# Substitutions in a minibinder against a YhgA-like domain protein

The target is a putative transposase, a YhgA-like domain-containing protein from Gammaproteobacteria.

Target sequence: MSAPHHKHHDTGYKELFSYPEFVQQLIEGFAPPDIAQLMDFTQLKQHSSYYITPMFEEKIEDVVWSVEVTWEGITQEVYLYILLEFQSSVDHTMPIRMMHYVACFYSELLKQKVITPSQGLPPIFPVVLYNGAHPWTPPLDIFDLVQPTPPAFLQRYLWR

Starting binder sequence: MKKKITADILSKKEGELELLVTEEDGNILYIRIQRTPGGIFMEVRPLTKQQITDYKEIAKQVSKAIKKANQ

In silico complex, binder last:
Amino acid sequence: MSAPHHKHHDTGYKELFSYPEFVQQLIEGFAPPDIAQLMDFTQLKQHSSYYITPMFEEKIEDVVWSVEVTWEGITQEVYLYILLEFQSSVDHTMPIRMMHYVACFYSELLKQKVITPSQGLPPIFPVVLYNGAHPWTPPLDIFDLVQPTPPAFLQRYLWR
Amino acid sequence: MKKKITADILSKKEGELELLVTEEDGNILYIRIQRTPGGIFMEVRPLTKQQITDYKEIAKQVSKAIKKANQ
């Protein structure tokens, strides 16, 4: 009797990222300490997903969390945007796709009136999962894709 | 009800962690978690039998080193 063929895709990983203890440990271990130390994980909340329009024909799903950060009496929500890419091979366009997905996420928050332009945009902290069979070796930063390497006077025009 | 998953450390540094994870059914996965300039990148993939053997040995050496450092 063989194992189900669907198990290696979205169901197992989406369930894993639905455990608040896992999300908290991931952020505490790998987010910059100065922001992670300010997060109130008792206010960690999972949100509805499916804010994604694929840029190409890739298979992608999301898991959306928010956590409160308080500094100098100001409380702000930070969105933890977890992107699950289910591709069998390494794809050099990953950083471009991440910019696209974050932009789409902001657009959807505005369309659903979760935020308004006058309130300002919340911070987004992306987490990307690759579950292909081959080691990931391409750059993870879009600015490493800008070639040849720009001289210093042009670098201020690179988008962040 | 908590799932029974075990994780063995293969490498741990600032902003980077490699794990050998054993699931309830005995399936073994390689996980690498890395801080990036704007977020977190996570790689999860299966291993060949040879890689599992090699990584289990690495995990034993790392575990011994961790126990020694905590004395």

All structures and binding changes here are computed, not measured.

## Binder strands and the start of the helix

In round 1, the predicted effect of L17P+Q34V on binding is negative. In the starting binder, L17 rests against target F30 and Q34 grazes target L140. The variant cannot be placed reliably on the target. Proline lacks a backbone NH and may disrupt strand 2, although its effect is not separated from that of Q34V.

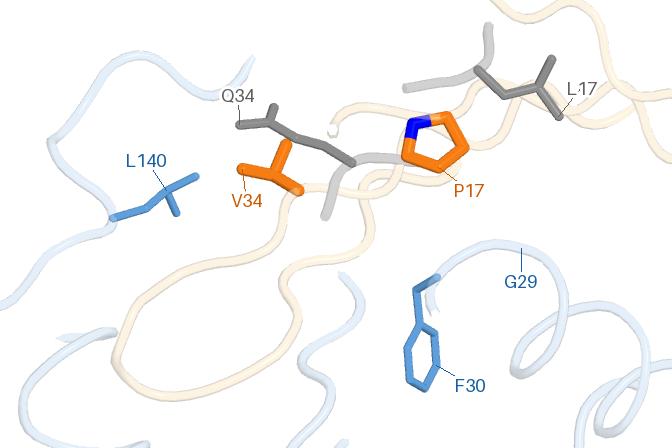
L17P+Q34V near target G29, F30 and L140, with old side chains in gray, new ones in orange and target residues in blue. Only one of the repeated predictions is pictured each time, with dashes for its possible hydrogen bonds; the description keeps to bonds found in a majority of the models.

For Q50E+Y55H in round 2, predicted affinity improves greatly over the parent sequence, the best design so far. Binder Y55 has no stable contact, whereas H55 lies against target G12, E15 and L16. Binder K56, I58 and R45 also gain contacts with target Y19, L16 and H134, respectively. Closer seating of the helix may explain the gain, but Q50E could contribute despite making no lasting contact. Both substitutions are carried forward.

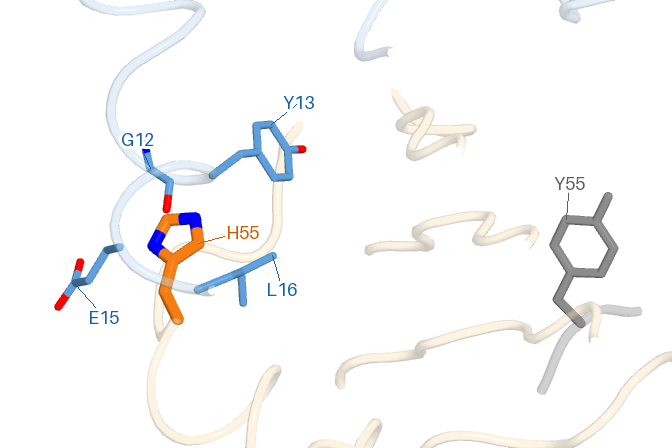
Y55H beside target G12, Y13, E15 and L16, with the old binder overlaid on the new pose.

Modelling of R32F+S63R in round 3 places it far below the parent sequence. Binder R32 hydrogen-bonds to the backbone of target W136, and binder S63 touches target Q25; the variant has no dependable pose. Phenylalanine cannot supply that hydrogen bond, and arginine may crowd the helix contact, so either could be responsible.

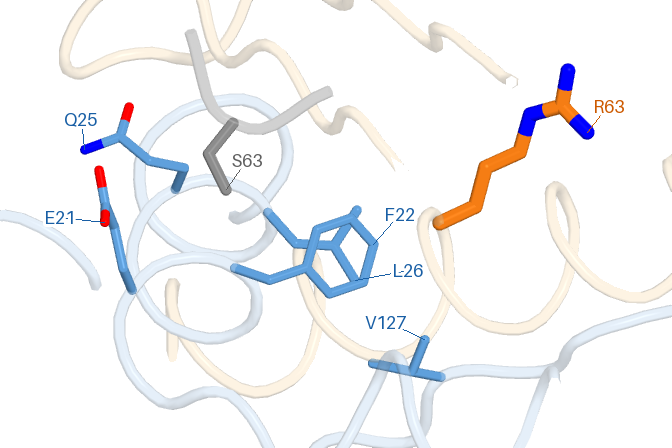
S63R overlaid on the parent's pose, near target E21, F22, Q25 and L26.

## The paired strand and adjoining surfaces

Round 4 examines L20R+V44A, and the prediction is enhanced binding. Binder position 20 makes no persistent contact in either form. Like valine, A44 touches target Y13 and forms backbone hydrogen bonds with target Y130 and N131, but it no longer reaches L129. Binder A59 gains target L16, while binder I66 loses target L26. These exchanges do not clearly explain the improvement. Both substitutions join the parent sequence.

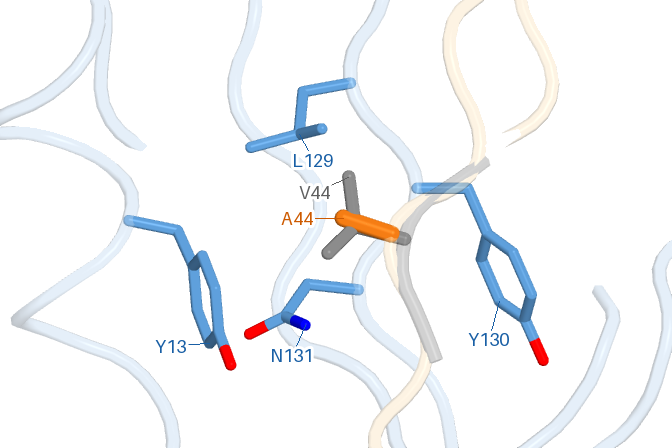
V44A beside target Y13, L129, Y130 and N131.

Placed in the parent sequence in round 5, I40Y+S63F shifts predicted binding very unfavorably. Binder I40, on strand 4, fills a hydrophobic pocket of target L26, I27, F30, F125 and V127. Tyrosine preserves the backbone pairing with target P126 and V128 and hydrogen-bonds to the F30 backbone, but loses L26 and I27, suggesting a poorer fit. Binder F63 touches target E21 and Q25, as serine does.

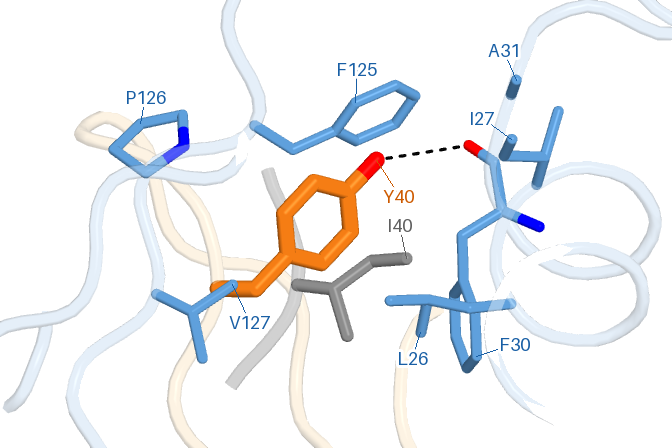
I40Y among target L26, I27, F30, F125 and V127.

In round 6, G39F+H55F is predicted to leave binding about unchanged. Binder G39, in a loop, only brushes target F125 and P126, whereas F39 reaches M94, M98, P126, V128 and L140. Binder F55 keeps target G12 and E15 and adds Y13 and L16. The wider hydrophobic contact brings no evident benefit, and neither substitution is kept.

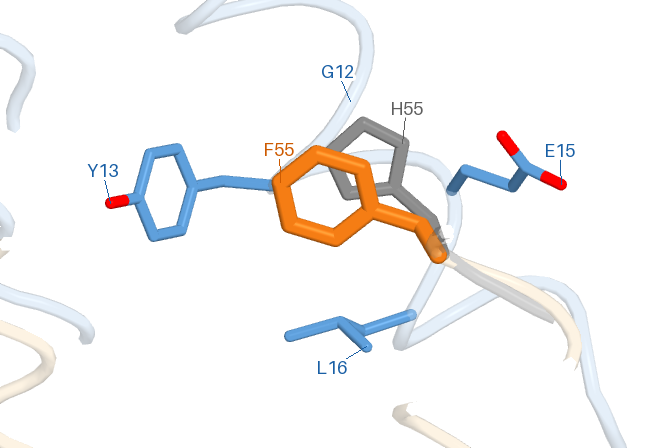
H55F beside target G12, Y13, E15 and L16.

The computed effect of I33T+A44G in round 7 is negative. Binder I33, on strand 3, covers target L26 and F30, and the smaller, polar threonine holds neither. Binder G44 still pairs with target Y130 but loses Y13 and N131. The binder shifts, and its L17 and R35 also leave target F30. Reduced nonpolar packing at both sites plausibly loosens the pose.

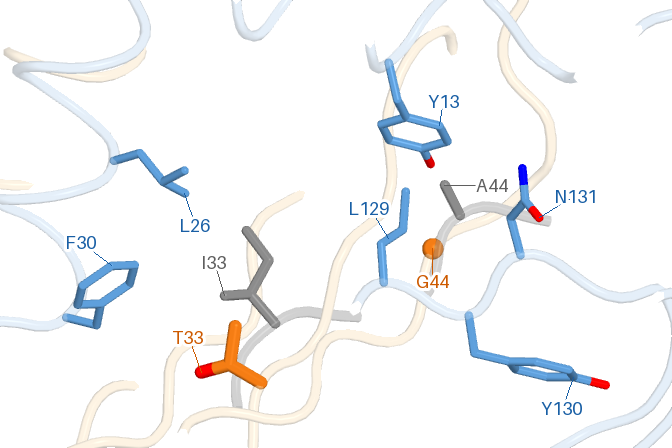
I33T+A44G with target Y13, L26, F30 and Y130.

## The helix face

For K56M+S63Y in round 8, predicted affinity declines from that of the parent sequence. Binder M56 meets target Y19 as lysine does. Binder Y63 adds target F22 to the E21 and Q25 contacts of serine, while binder R45 loses target G132. Bulk at 63 or the lost charge at 56 may be the cost; the contacts do not settle which.

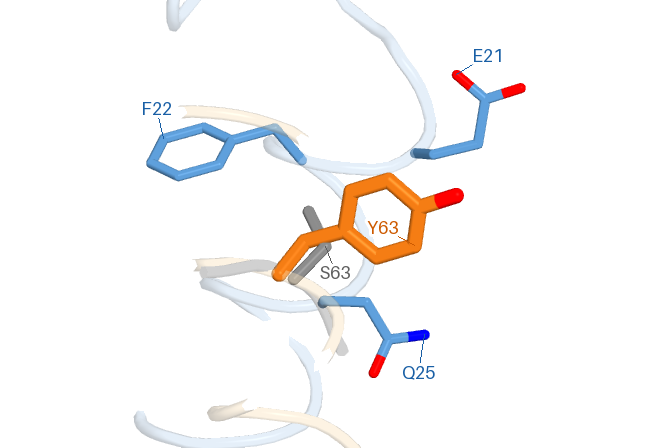
S63Y against target E21, F22 and Q25.

Modelling of A44V+H55Y in round 9 places it roughly level with the parent sequence, which is retained. Both substitutions restore starting residues. Binder V44 regains target L129, and binder Y55 now touches target G12 and E15, like histidine, as well as Y13. Histidine is therefore not required to seat the helix. The earlier gains may owe something to Q50E and L20R, or these reversions may offset each other.

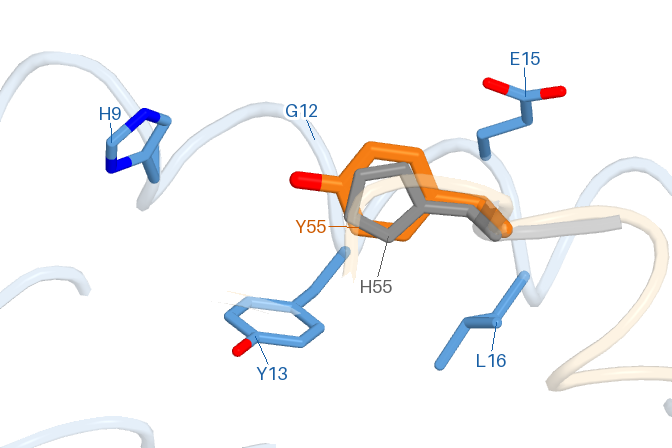
H55Y near target H9, G12, Y13, E15 and L16.

## The loop, hydrophobic pocket and neighboring contacts

Round 10 examines G39A+K56R, and the prediction is essentially no change in binding. Binder A39 settles against target M98 and P126, where glycine makes only glancing contact, and binder R56 preserves both the positive charge and the contact with target Y19. These conservative substitutions appear tolerated but are not adopted.

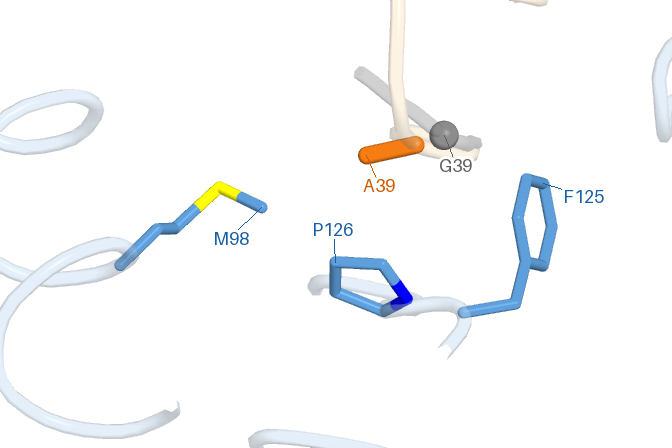
G39A beside target M98, F125 and P126.

Introduced into the parent sequence in round 11, R35W+M42V shifts modelled binding unfavorably. Binder W35 trades arginine's hydrogen bond to the target F30 backbone for packing against F30, A31 and P32. Binder V42 keeps the strand pairing and target L129 but exchanges target F22 for L26. The missing hydrogen bond, valine's shorter reach or both may account for the decline.

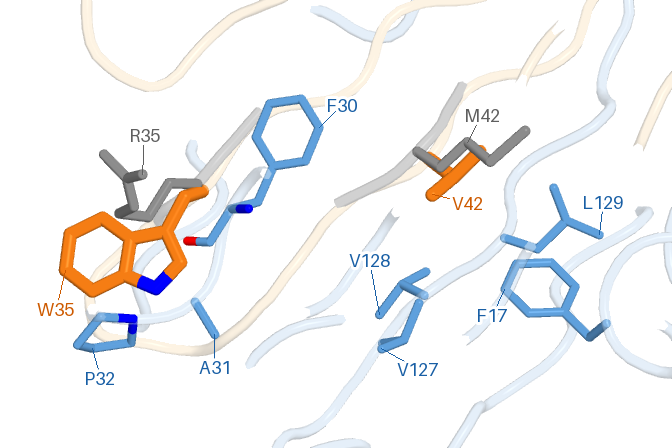
R35W+M42V with target F30, A31, P32, V128 and L129.

In round 12, G38W+I40R is predicted to weaken binding greatly. Binder G38 scarcely meets target P126, whereas W38 contacts target M94, M98 and V128 and hydrogen-bonds to the L140 backbone. Binder R40 bonds to the target F30 backbone but gives up L26, I27 and F125. A charged group probably suits this pocket poorly, and the new loop contacts do not rescue the pair.

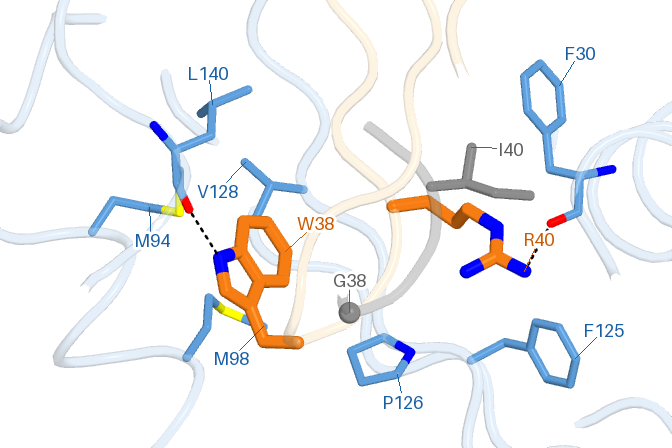
G38W+I40R with target F30, M94, M98, V128 and L140.

The predicted effect of I33A+I40M in round 13 is strongly negative. Binder A33 keeps target F30 but loses L26, and binder M40 retains the pocket contacts except target I27. Binder M42 and A59 also lose target F22 and L16, respectively. Both replacements are nonpolar, so this patch appears to depend on side-chain size and shape as well as hydrophobicity.

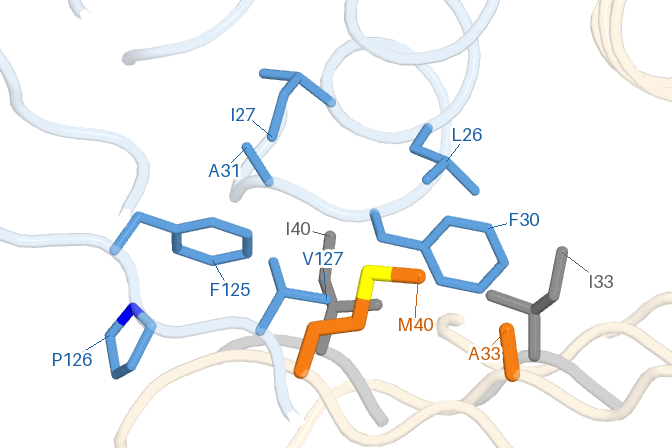
I33A+I40M among target L26, I27, F30, F125 and V127.

For L17K+I40Y in round 14, computed affinity falls far below that of the parent sequence. Binder K17 still touches target F30, though it brings a charge to a nonpolar contact. Binder Y40 again bonds to the target F30 backbone while losing L26 and I27, and here F125 too. Packing by binder I33, F41 and M42 also thins, suggesting a disturbance that spreads through the sheet.

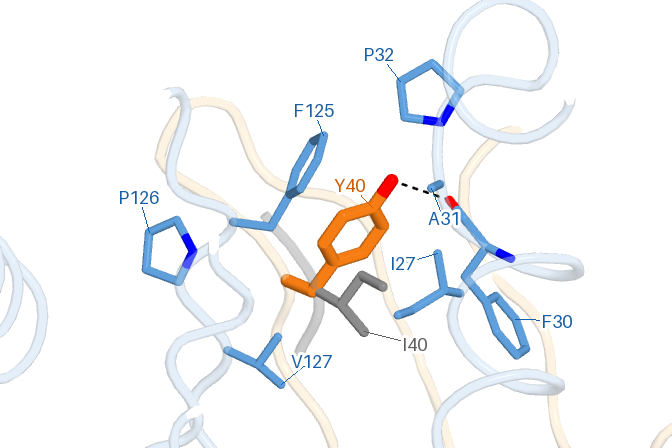
I40Y near target I27, F30, A31, F125 and V127.

Modelling of G38D+I40Y in round 15 ranks it far below the parent sequence. Replacing binder G38 with aspartate puts a negative charge near target D141, which probably repels it. Binder Y40 bonds to the backbone of target F30 and A31 but again lacks L26 and I27. The recurring decline points toward I40Y, although it is never tested alone.

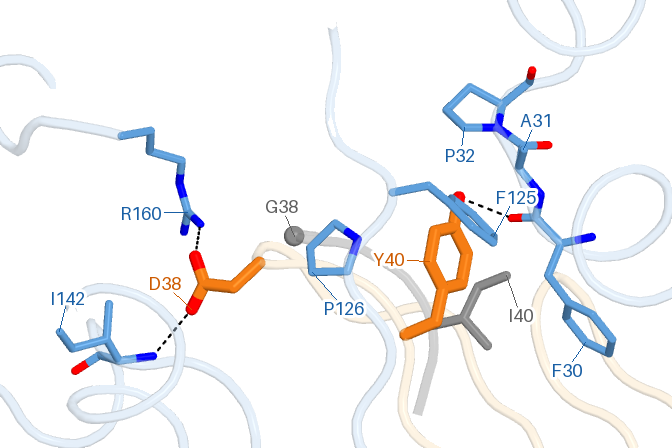
G38D+I40Y with target F30, A31, F125, P126 and R160.

Round 16 examines A44Q+A59Y, and the prediction is sharply reduced binding. Binder Q44 keeps target Y13 and adds L129, while binder Y59 meets the same target L16, Y19 and F22 as alanine. However, binder H55, K56 and I58 lose target E15, Y19 and L16, respectively. Tyrosine may wedge the helix away from the target, and the polar glutamine may also contribute.

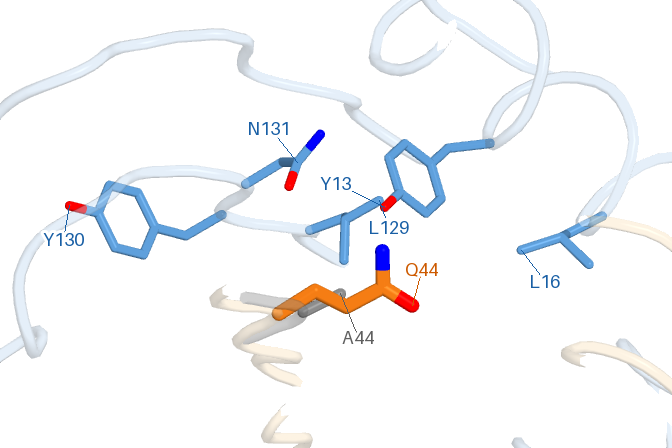
A44Q beside target Y13, L16, L129, Y130 and N131.

## The whole interface

The best design carries L20R+V44A+Q50E+Y55H. It is predicted to bind far better than the starting binder, and its interface is modelled with confidence.

Final binder sequence: MKKKITADILSKKEGELELRVTEEDGNILYIRIQRTPGGIFMEARPLTKEQITDHKEIAKQVSKAIKKANQ

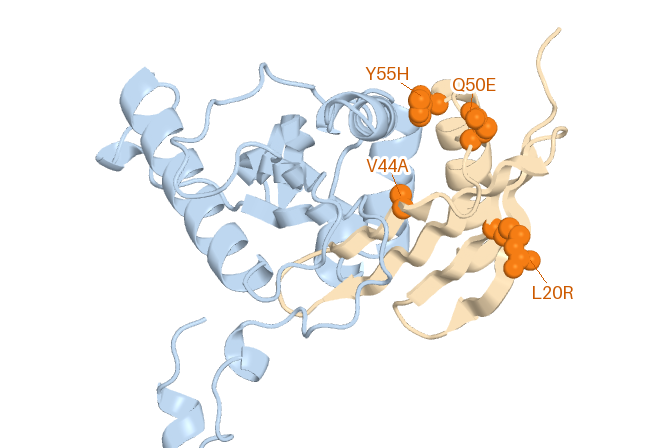
The final complex, with the target in pale blue, the binder in pale orange and side chains that differ from the start as orange spheres.

The predictions favor a binder whose positions 40, 42 and 44 pair through the backbone with target P126, V128 and Y130. They favor branched, nonpolar isoleucine at binder 33 and 40 and leucine at 17 around target F30, with methionine at 42 reaching target F22. Binder R32 and R35 supply hydrogen bonds to the target backbone. The binder helix lies along the target from G12 to Q25, preferably with small residues at 59 and 63.

Binder position 55 appears to accept histidine, phenylalanine or tyrosine, 44 alanine or valine, and 39 glycine, alanine or phenylalanine. Binder E50 and R20 accompany the predicted gains without stable target contacts. Because substitutions come in pairs, all these individual preferences remain inferences.

The predictions disfavor variants with tyrosine, arginine or methionine at binder 40, smaller residues at 33, bulk at 59 or 63, glycine or glutamine at 44, or proline or lysine at 17, as well as an acidic residue near target D141. Overall, they favor preserving the fit of the pocket and helix over simply adding contacts.